Engineer: The surface this nanobody covers is a patch of strands and flanking loops on a DUF736 domain-containing protein from Alphaproteobacteria.

Target sequence: MIRIGEFREHGDGYSGRLEMLGLRAAVLILPATRSDVRNAPDFRVHAGETADGPEIGAAWKRTGERAGAYLAVVVDDPQLPRAIRANLFRPTIEGQPHLLFWQRNRRRRETEQQ

Starting nanobody: QVQLVESGGGVVQPGRSLRLSCAASGSVGSIYYMGWYRQAPGKQRELVASIYVSDGPTNYADSVKGRFTISRDNSKNTMYLQMNSLKPEDTAVYYCYARQVYEDSDGDPDLNLYWGQGTQVTVSS

A model of the two together, with the target as the first chain:
């Protein structure tokens, strides 16, 4: 697994950084407002350290058999050449940060017609 | 597929107003977020305003707060940008933009991004 960031709990969300080749940015992950849209994100991802930064992505609560609860994170913004897909896992050792691990795109994104 | 169709750009004098529209069509049911970006010559594209589809928090760039208002007509899947008190520095191509949630073949949620073609706004005497 390739680590591309680390986060700590901040209110009901997470505050941290992305650290990738050519990209180092502060990121804030905030709970999403309620939505009637099916599968609407559980969290919104903002650039910067405050909610005033532009929304650059989204996250969803997931449960893995081995990992337990984690977040599936997508960062996809017009200023990025490609989307970033990653999982945010809880630390196994109390007091350590949550780690964001890059996911190689394993699937062609299905484009639904009609 | 979602299509975004923009209208309302033009040439206006400083201090005047314009209203941009962005109509979304196609498989629109899982669009959860829409907004406007702009790009002036020699500058990076910047977020101007955004709105969430359901209960609609809005966000604005500092440079347009108090002058621009984003809104959405849920029944028409149409977003608007009311631009008041226009200044020469508002001159740019304005792009409508939408994020759509979908599920990939494994059932994992993911995002599609859609852009309009862009519409020119020119503020000059």
């Amino acid at each position: 697994m390739i680590r591309i960031g680390e986060f700590r709990e901040h209110g009901d969300g997470y505050s941290g950084r992305l650290e990738m080749l050519g990209l180092r940015a502060a990121v804030l992950i905030l709970p999403a407002t309620r939505s009637d849209v099916r599968n609407a994100p559980d969290f919104r991802v903002h650039a910067g350290e405050t909610a005033d930064g532009p929304e650059i992505g989204a996250a969803w609560k997931r449960t893995g058999e081995r990992a337990g609860a984690y977040l599936a994170v997508v960062v996809d913004d017009p200023q990025l050449p490609r989307a970033i897909r990653a999982n945010l896992f809880r630390p196994t050792i109390e007091g350590q940060p949550h780690l964001l691990f890059w996911q190689r795109n394993r699937r062609r994104r299905e484009t639904e017609q009609q | 597929q979602v299509q975004l169709v923009e209208s309302g750009g033009g040439v206006v004098q400083p201090g005047r107003s314009l209203r941009l529209s962005c109509a979304a069509s196609g498989s629109v049911g899982s669009i959860y977020y829409m907004g406007w970006y702009r790009q002036a010559p020699g500058k990076q594209r910047e977020l101007v305003a955004s709105i969430y589809v359901s209960d609609g928090p809005t966000n604005y760039a500092d440079s347009v707060k108090g002058r621009f208002t984003i809104s959405r007509d849920n029944s028409k899947n149409t977003m608007y940008l009311q631009m008041n008190s226009l200044k020469p520095e508002d001159t740019a191509v304005y792009y409508c933009y939408a994020r759509q949630v979908y599920e990939d073949s494994d059932g994992d949620p993911d995002l599609n991004l859609y852009w309009g073609q862009g519409t020119q706004v020119t503020v000059s005497s």

Analyst: That patch mixes acidic, basic and nonpolar side chains. All structures and binding effects here are computed, not measured, and may be mistaken. Numbering is sequential along each chain, and the starting nanobody is our initial reference.

Engineer: The first trial changes the binder with G29->S and Y97->N. G29 grazes target V37, and Y97 rests against target P78. What happens?

Analyst: Computed binding is about level, so the reference stays. S29 still grazes V37, while N97 has no steady contact, and binder Y37, R45 and R99 lose polar links to target D77 and Q79. The contacts don't explain why this costs so little.

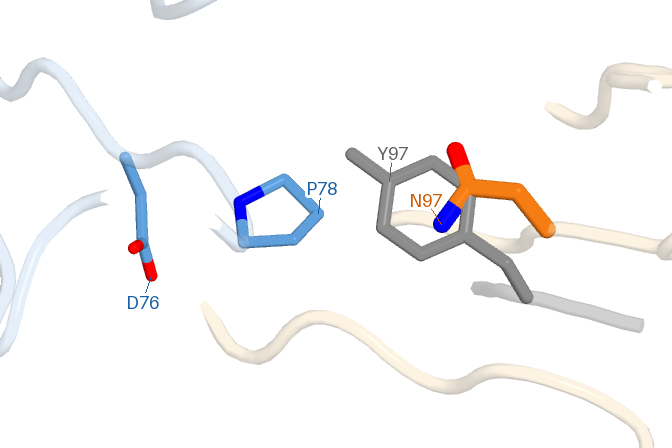
Y97->N beside target D76 and P78, with the old side chain gray, the new one orange and target residues blue. Throughout, dashed lines are the polar contacts of just the one model drawn; some don't hold up in repeat predictions, and the text doesn't count them.

Engineer: What about Y102->R with L113->I? Y102 has no steady partner, and L113 lies against target D76, D77 and P78.

Analyst: Predicted binding hardly moves, and neither change is kept. I113 touches only D76, and R102 sits near target R85, R106 and R109, all like charges. New contacts elsewhere, including a hydrogen bond from binder Y97 to target D76, may offset the losses.

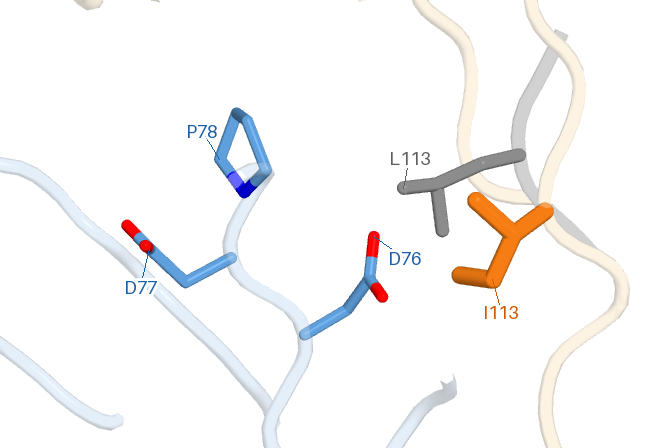
L113->I with target D76, D77 and P78.

Engineer: Next come Q100->R and D110->N. Q100 makes no lasting contact, while D110 forms a salt bridge with target R85.

Analyst: This design is predicted to bind worse. R100 finds no partner, and neutral N110 only brushes target W60, V74 and R85. Losing the charge at 110 is the likely cost, even though binder D104 now pairs with R85.

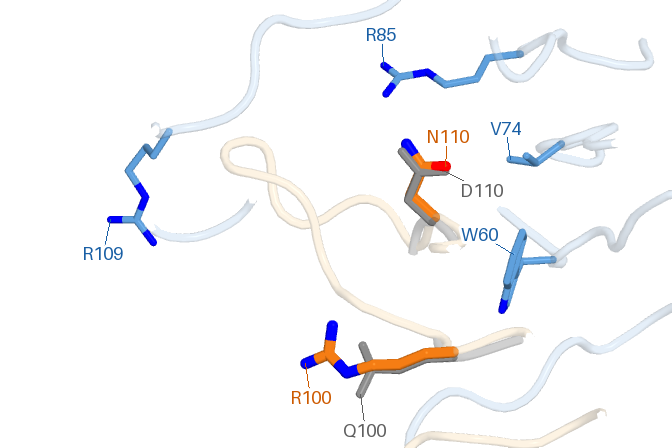
D110->N and Q100->R with target W60, V74, R85 and R109.

Engineer: And Y102->S, G107->E and P109->K together? Of those, only P109 has a steady contact, with target W60.

Analyst: Computed binding goes down sharply. K109 meets target N39 and W60, E107 skims target R62, and S102 stays unengaged. Binder contacts with target D77, P78 and Q79 are lost. Replacing both a glycine and a proline may reshape CDR3, but no change is isolated.

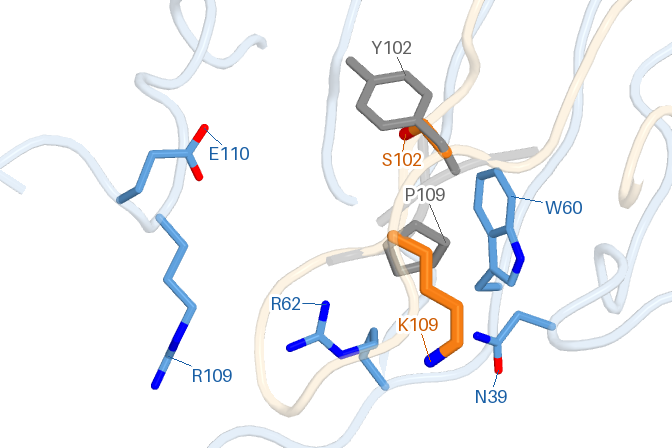
P109->K and Y102->S with target N39, W60, R62, R109 and E110.

Engineer: Take Y52->W and R99->K. In CDR2, Y52 hydrogen-bonds to target R44 and E55. In CDR3, R99 forms salt bridges with target E55 and D77 and touches I56.

Analyst: The pair is predicted to bind better and becomes the reference. W52 spreads across target A32, P41, R44 and E55, still hydrogen-bonding to E55. K99 keeps the D77 salt bridge and bonds to the backbone of target D76. Either the new ring or lysine's fit among the acids could be responsible.

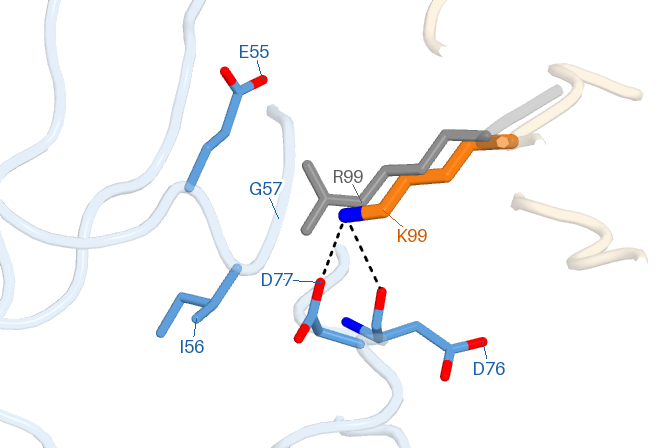
R99->K with target E55, I56, G57, D76 and D77.

Engineer: How do I31->M and L113->T fare? I31 only brushes target V37, and L113 sits against target D76 and D77.

Analyst: Computed binding goes down. M31 remains marginal, and T113 trades leucine's packing for a hydrogen bond to D76. That suggests nonpolar bulk is more useful here, even beside acids.

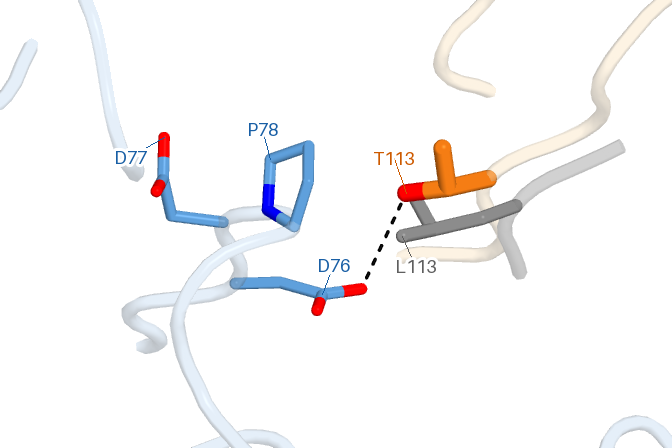
L113->T with target D76, D77 and P78.

Engineer: Now Y33->F and D110->T. Y33 leans on target E55, and D110 pairs with target R85.

Analyst: The prediction is worse binding. F33 still meets E55, although binder W52 loses its hydrogen bond there. T110 makes only glancing contact with R85. Both neutral replacements at 110 come with a decline, which points toward the acid, though each has a companion change.

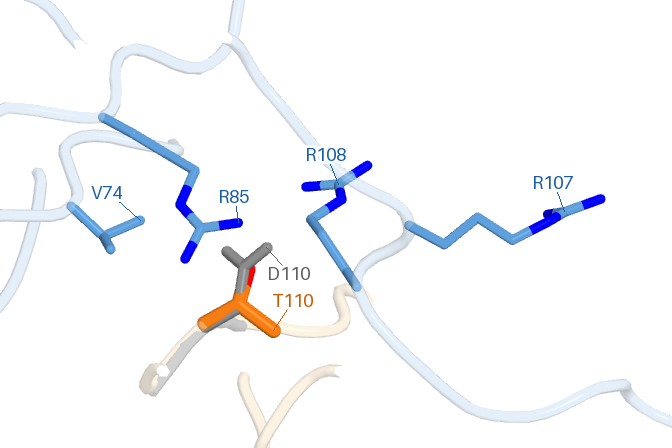
D110->T with target V74, R85, R107 and R108.

Engineer: Consider I31->W, K99->Y and L111->M. I31 grazes target V37, K99 engages target D76 and D77, and L111 nestles against target W60 and V74.

Analyst: Computed binding falls a long way. The pose shifts, W31 has no steady contact, and Y99 keeps the D76 backbone bond without the salt bridge. M111 retains its neighbours and adds target G57 and R85. Lost charge at 99 may contribute, but the shift makes blame hard to assign.

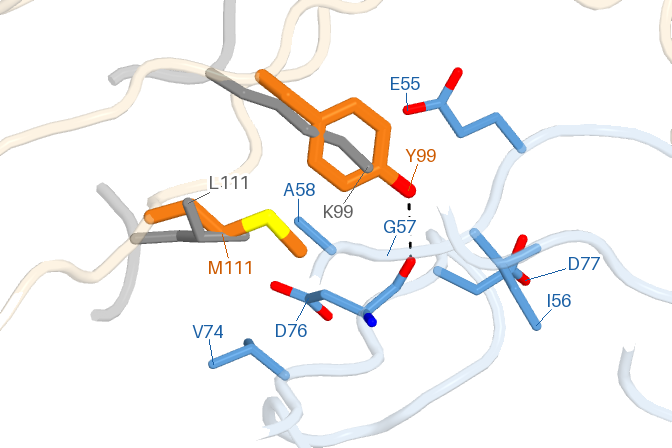
L111->M and K99->Y with target E55, I56, G57, A58, V74, D76 and D77.

Engineer: What of Y33->A and L111->D? Y33 touches target E55, and L111 covers target W60 and V74.

Analyst: That design is predicted to bind far worse. A33 no longer reaches E55, and D111 puts a negative charge near target D76. Lost packing at both positions, plus repulsion, probably accounts for it.

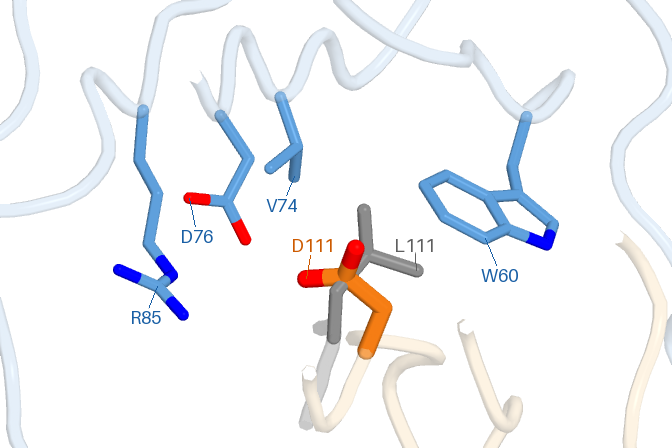
L111->D with target W60, V74, D76 and R85.

Engineer: Then N59->R with L113->A. N59 lightly touches target D52, and L113 contacts target D76 and D77.

Analyst: Down goes computed binding, so the reference is still the W52 and K99 design. R59 hydrogen-bonds to the backbone of target A51, while A113 scarcely reaches D76. As with threonine, a smaller side chain at 113 seems to give up useful packing.

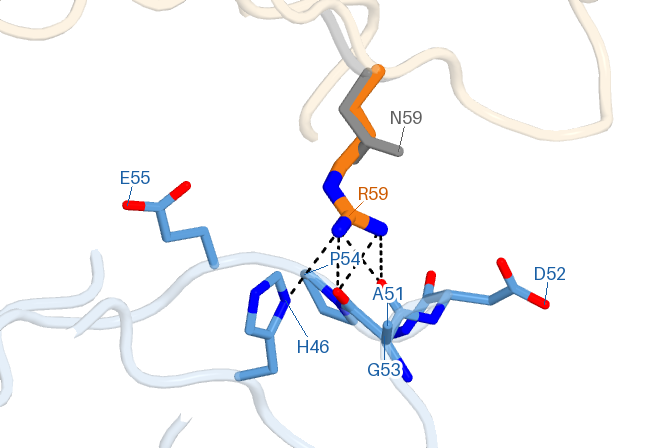
N59->R with target H46, A51, D52, G53, P54 and E55.

Engineer: How about W52->F and E103->I? W52 spans target A32, P41, R44 and E55, and E103 hydrogen-bonds to target N39.

Analyst: Computed binding goes up, and both changes enter the reference. F52 settles against target R44, H46 and E55, and I103 rests on N39. In CDR1, G29 gains a backbone-to-backbone bond with target R38, and Y32 now touches and hydrogen-bonds to E55. The smaller ring may let CDR1 seat more closely, though I103 could also contribute.

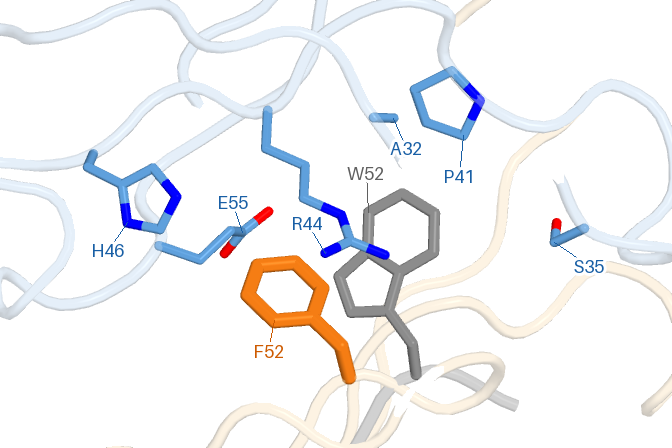
W52->F with target A32, S35, P41, R44, H46 and E55.

Engineer: Suppose we take S27->G, F52->L and S54->G. S27 has no steady partner, F52 meets target R44, H46 and E55, and S54 touches target S35.

Analyst: It is predicted to bind worse. L52 retains only R44, and neither glycine makes steady contact. The binder's G29 backbone bond goes, as does the salt bridge from its D55 to target R44. A flat ring probably fills this site better, though the glycines may also loosen the loops.

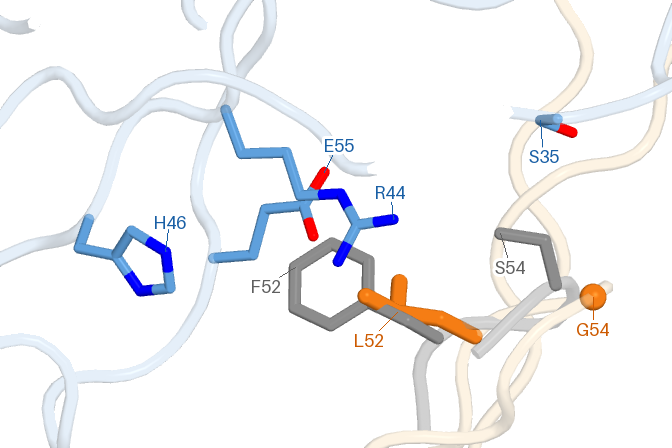
F52->L and S54->G with target S35, R44, H46 and E55.

Engineer: And Y33->L with F52->Y? Y33 lies against target E55 and hydrogen-bonds to its backbone, while F52 contacts target R44, H46 and E55.

Analyst: Computed binding drops. L33 touches E55 without that bond, Y52 keeps only R44, and binder G29 loses its link to target R38. A ring alone may not suffice at 52, since tyrosine's hydroxyl also needs room, but the loss at 33 could equally matter.

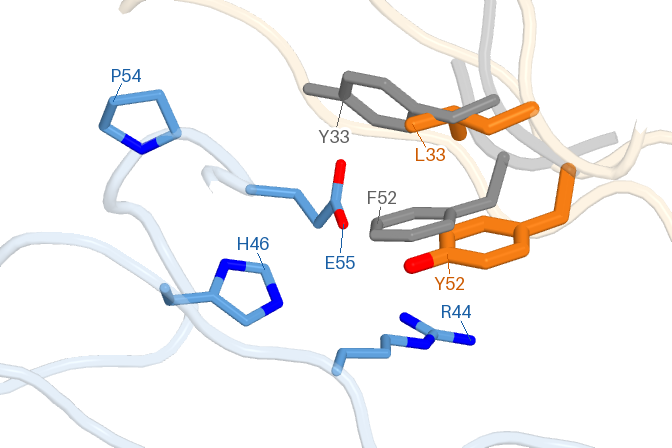
F52->Y and Y33->L with target R44, H46, P54 and E55.

Engineer: Next are V101->A, D108->E and L113->T. V101 touches target N39, P41 and W60, D108 pairs with target R62 and R106, and L113 meets target D76 and P78.

Analyst: Much worse binding is predicted. A101 keeps only N39, E108 only R62, and T113 again swaps packing for a D76 hydrogen bond. Binder Y32 also lets go of target E55. T113 is a suspect given its earlier showing, but the losses can't be separated.

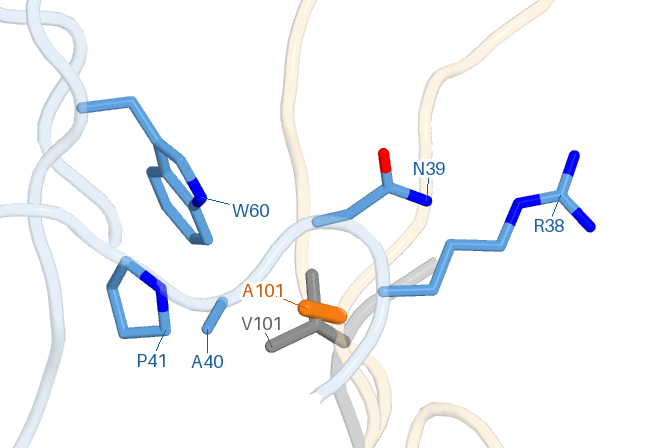
V101->A with target R38, N39, A40, P41 and W60.

Engineer: What follows from Y32->N and P109->F? Y32 contacts target P41 and E55. P109 lies against target W60 and R62, with a backbone bond to target R106.

Analyst: Computed binding goes down steeply. The nanobody has no reliably predicted placement, so there are no new contacts to interpret. Removing the CDR1 ring or freeing the CDR3 backbone could each be the cause.

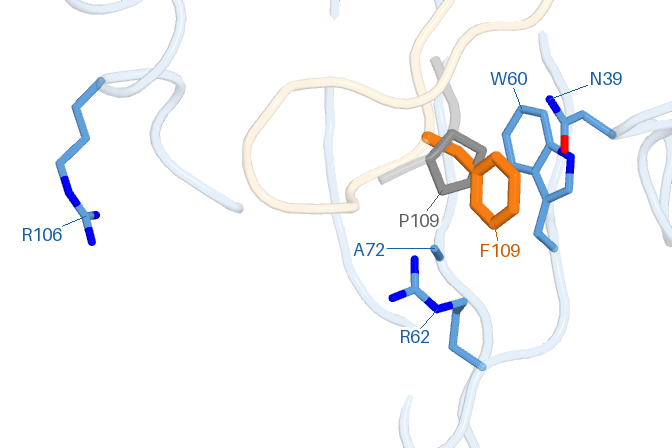
P109->F with target N39, W60, R62, A72 and R106.

Engineer: Now V101->A, P109->F and N112->R. V101 meets target N39, P41 and W60, P109 engages target W60, R62 and R106, and N112 has no steady contact.

Analyst: This combination is predicted to bind better and becomes the reference. F109 keeps proline's partners, A101 touches only N39, and R112 has no steady partner. Binder K99 regains its salt bridge with target D77, and L111 reaches target G57. Perhaps the smaller A101 makes room for F109 near W60, though R112 may help indirectly. Since both A101 and F109 are tolerated here, their earlier setbacks probably depend on the accompanying changes.

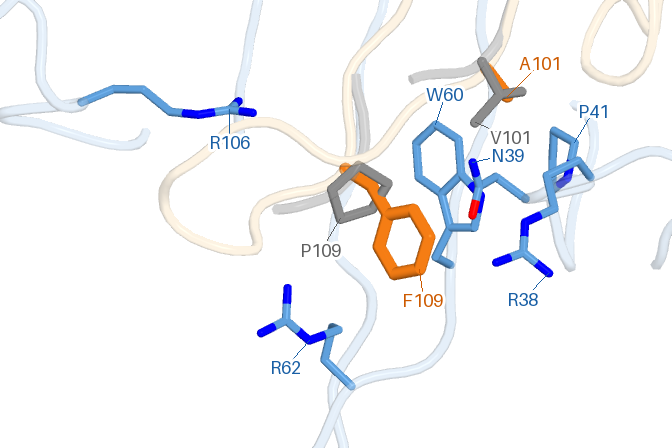
P109->F and V101->A with target R38, N39, P41, W60, R62 and R106.

Engineer: Which design comes out best overall?

Analyst: That one, predicted to bind far better than the start, with a confidently modelled interface. It carries Y52->F, R99->K, V101->A, E103->I, P109->F and N112->R.

Final sequence: QVQLVESGGGVVQPGRSLRLSCAASGSVGSIYYMGWYRQAPGKQRELVASIFVSDGPTNYADSVKGRFTISRDNSKNTMYLQMNSLKPEDTAVYYCYAKQAYIDSDGDFDLRLYWGQGTQVTVSS

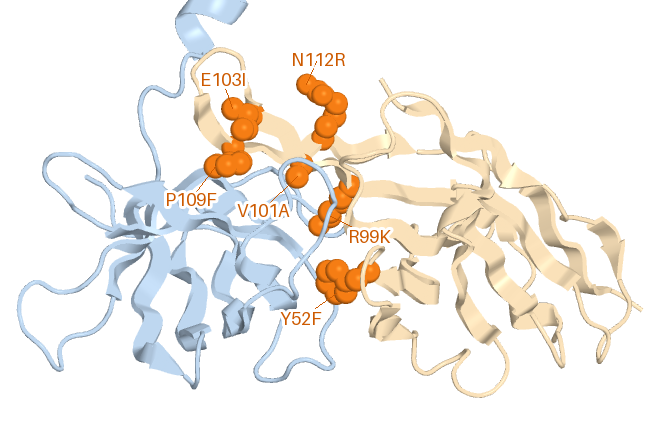
The whole final complex, with the target pale blue, the binder pale orange and side chains that differ from the start as orange spheres.

Engineer: So what does this target want from a binder?

Analyst: The predictions favor aromatic rings around target E55: tyrosines at binder 32 and 33, and phenylalanine at 52, which also meets target R44 and H46. They favor lysine at 99 between target E55 and D77, and aspartate at 110 facing target R85, with binder D108 near target R106.

Nonpolar packing carries much of the rest: binder L111 over target W60 and V74, a leucine-sized residue at 113 along target D76 to P78, and I103 against target N39. Binder F109 beside target W60 is favored only in combination with A101 and R112.

Most of these preferences are inferred from grouped changes. With that caveat, the predictions argue against neutralizing binder 99 or 110, putting an acid at 111, shrinking 113, or removing the rings at 32, 33 and 52.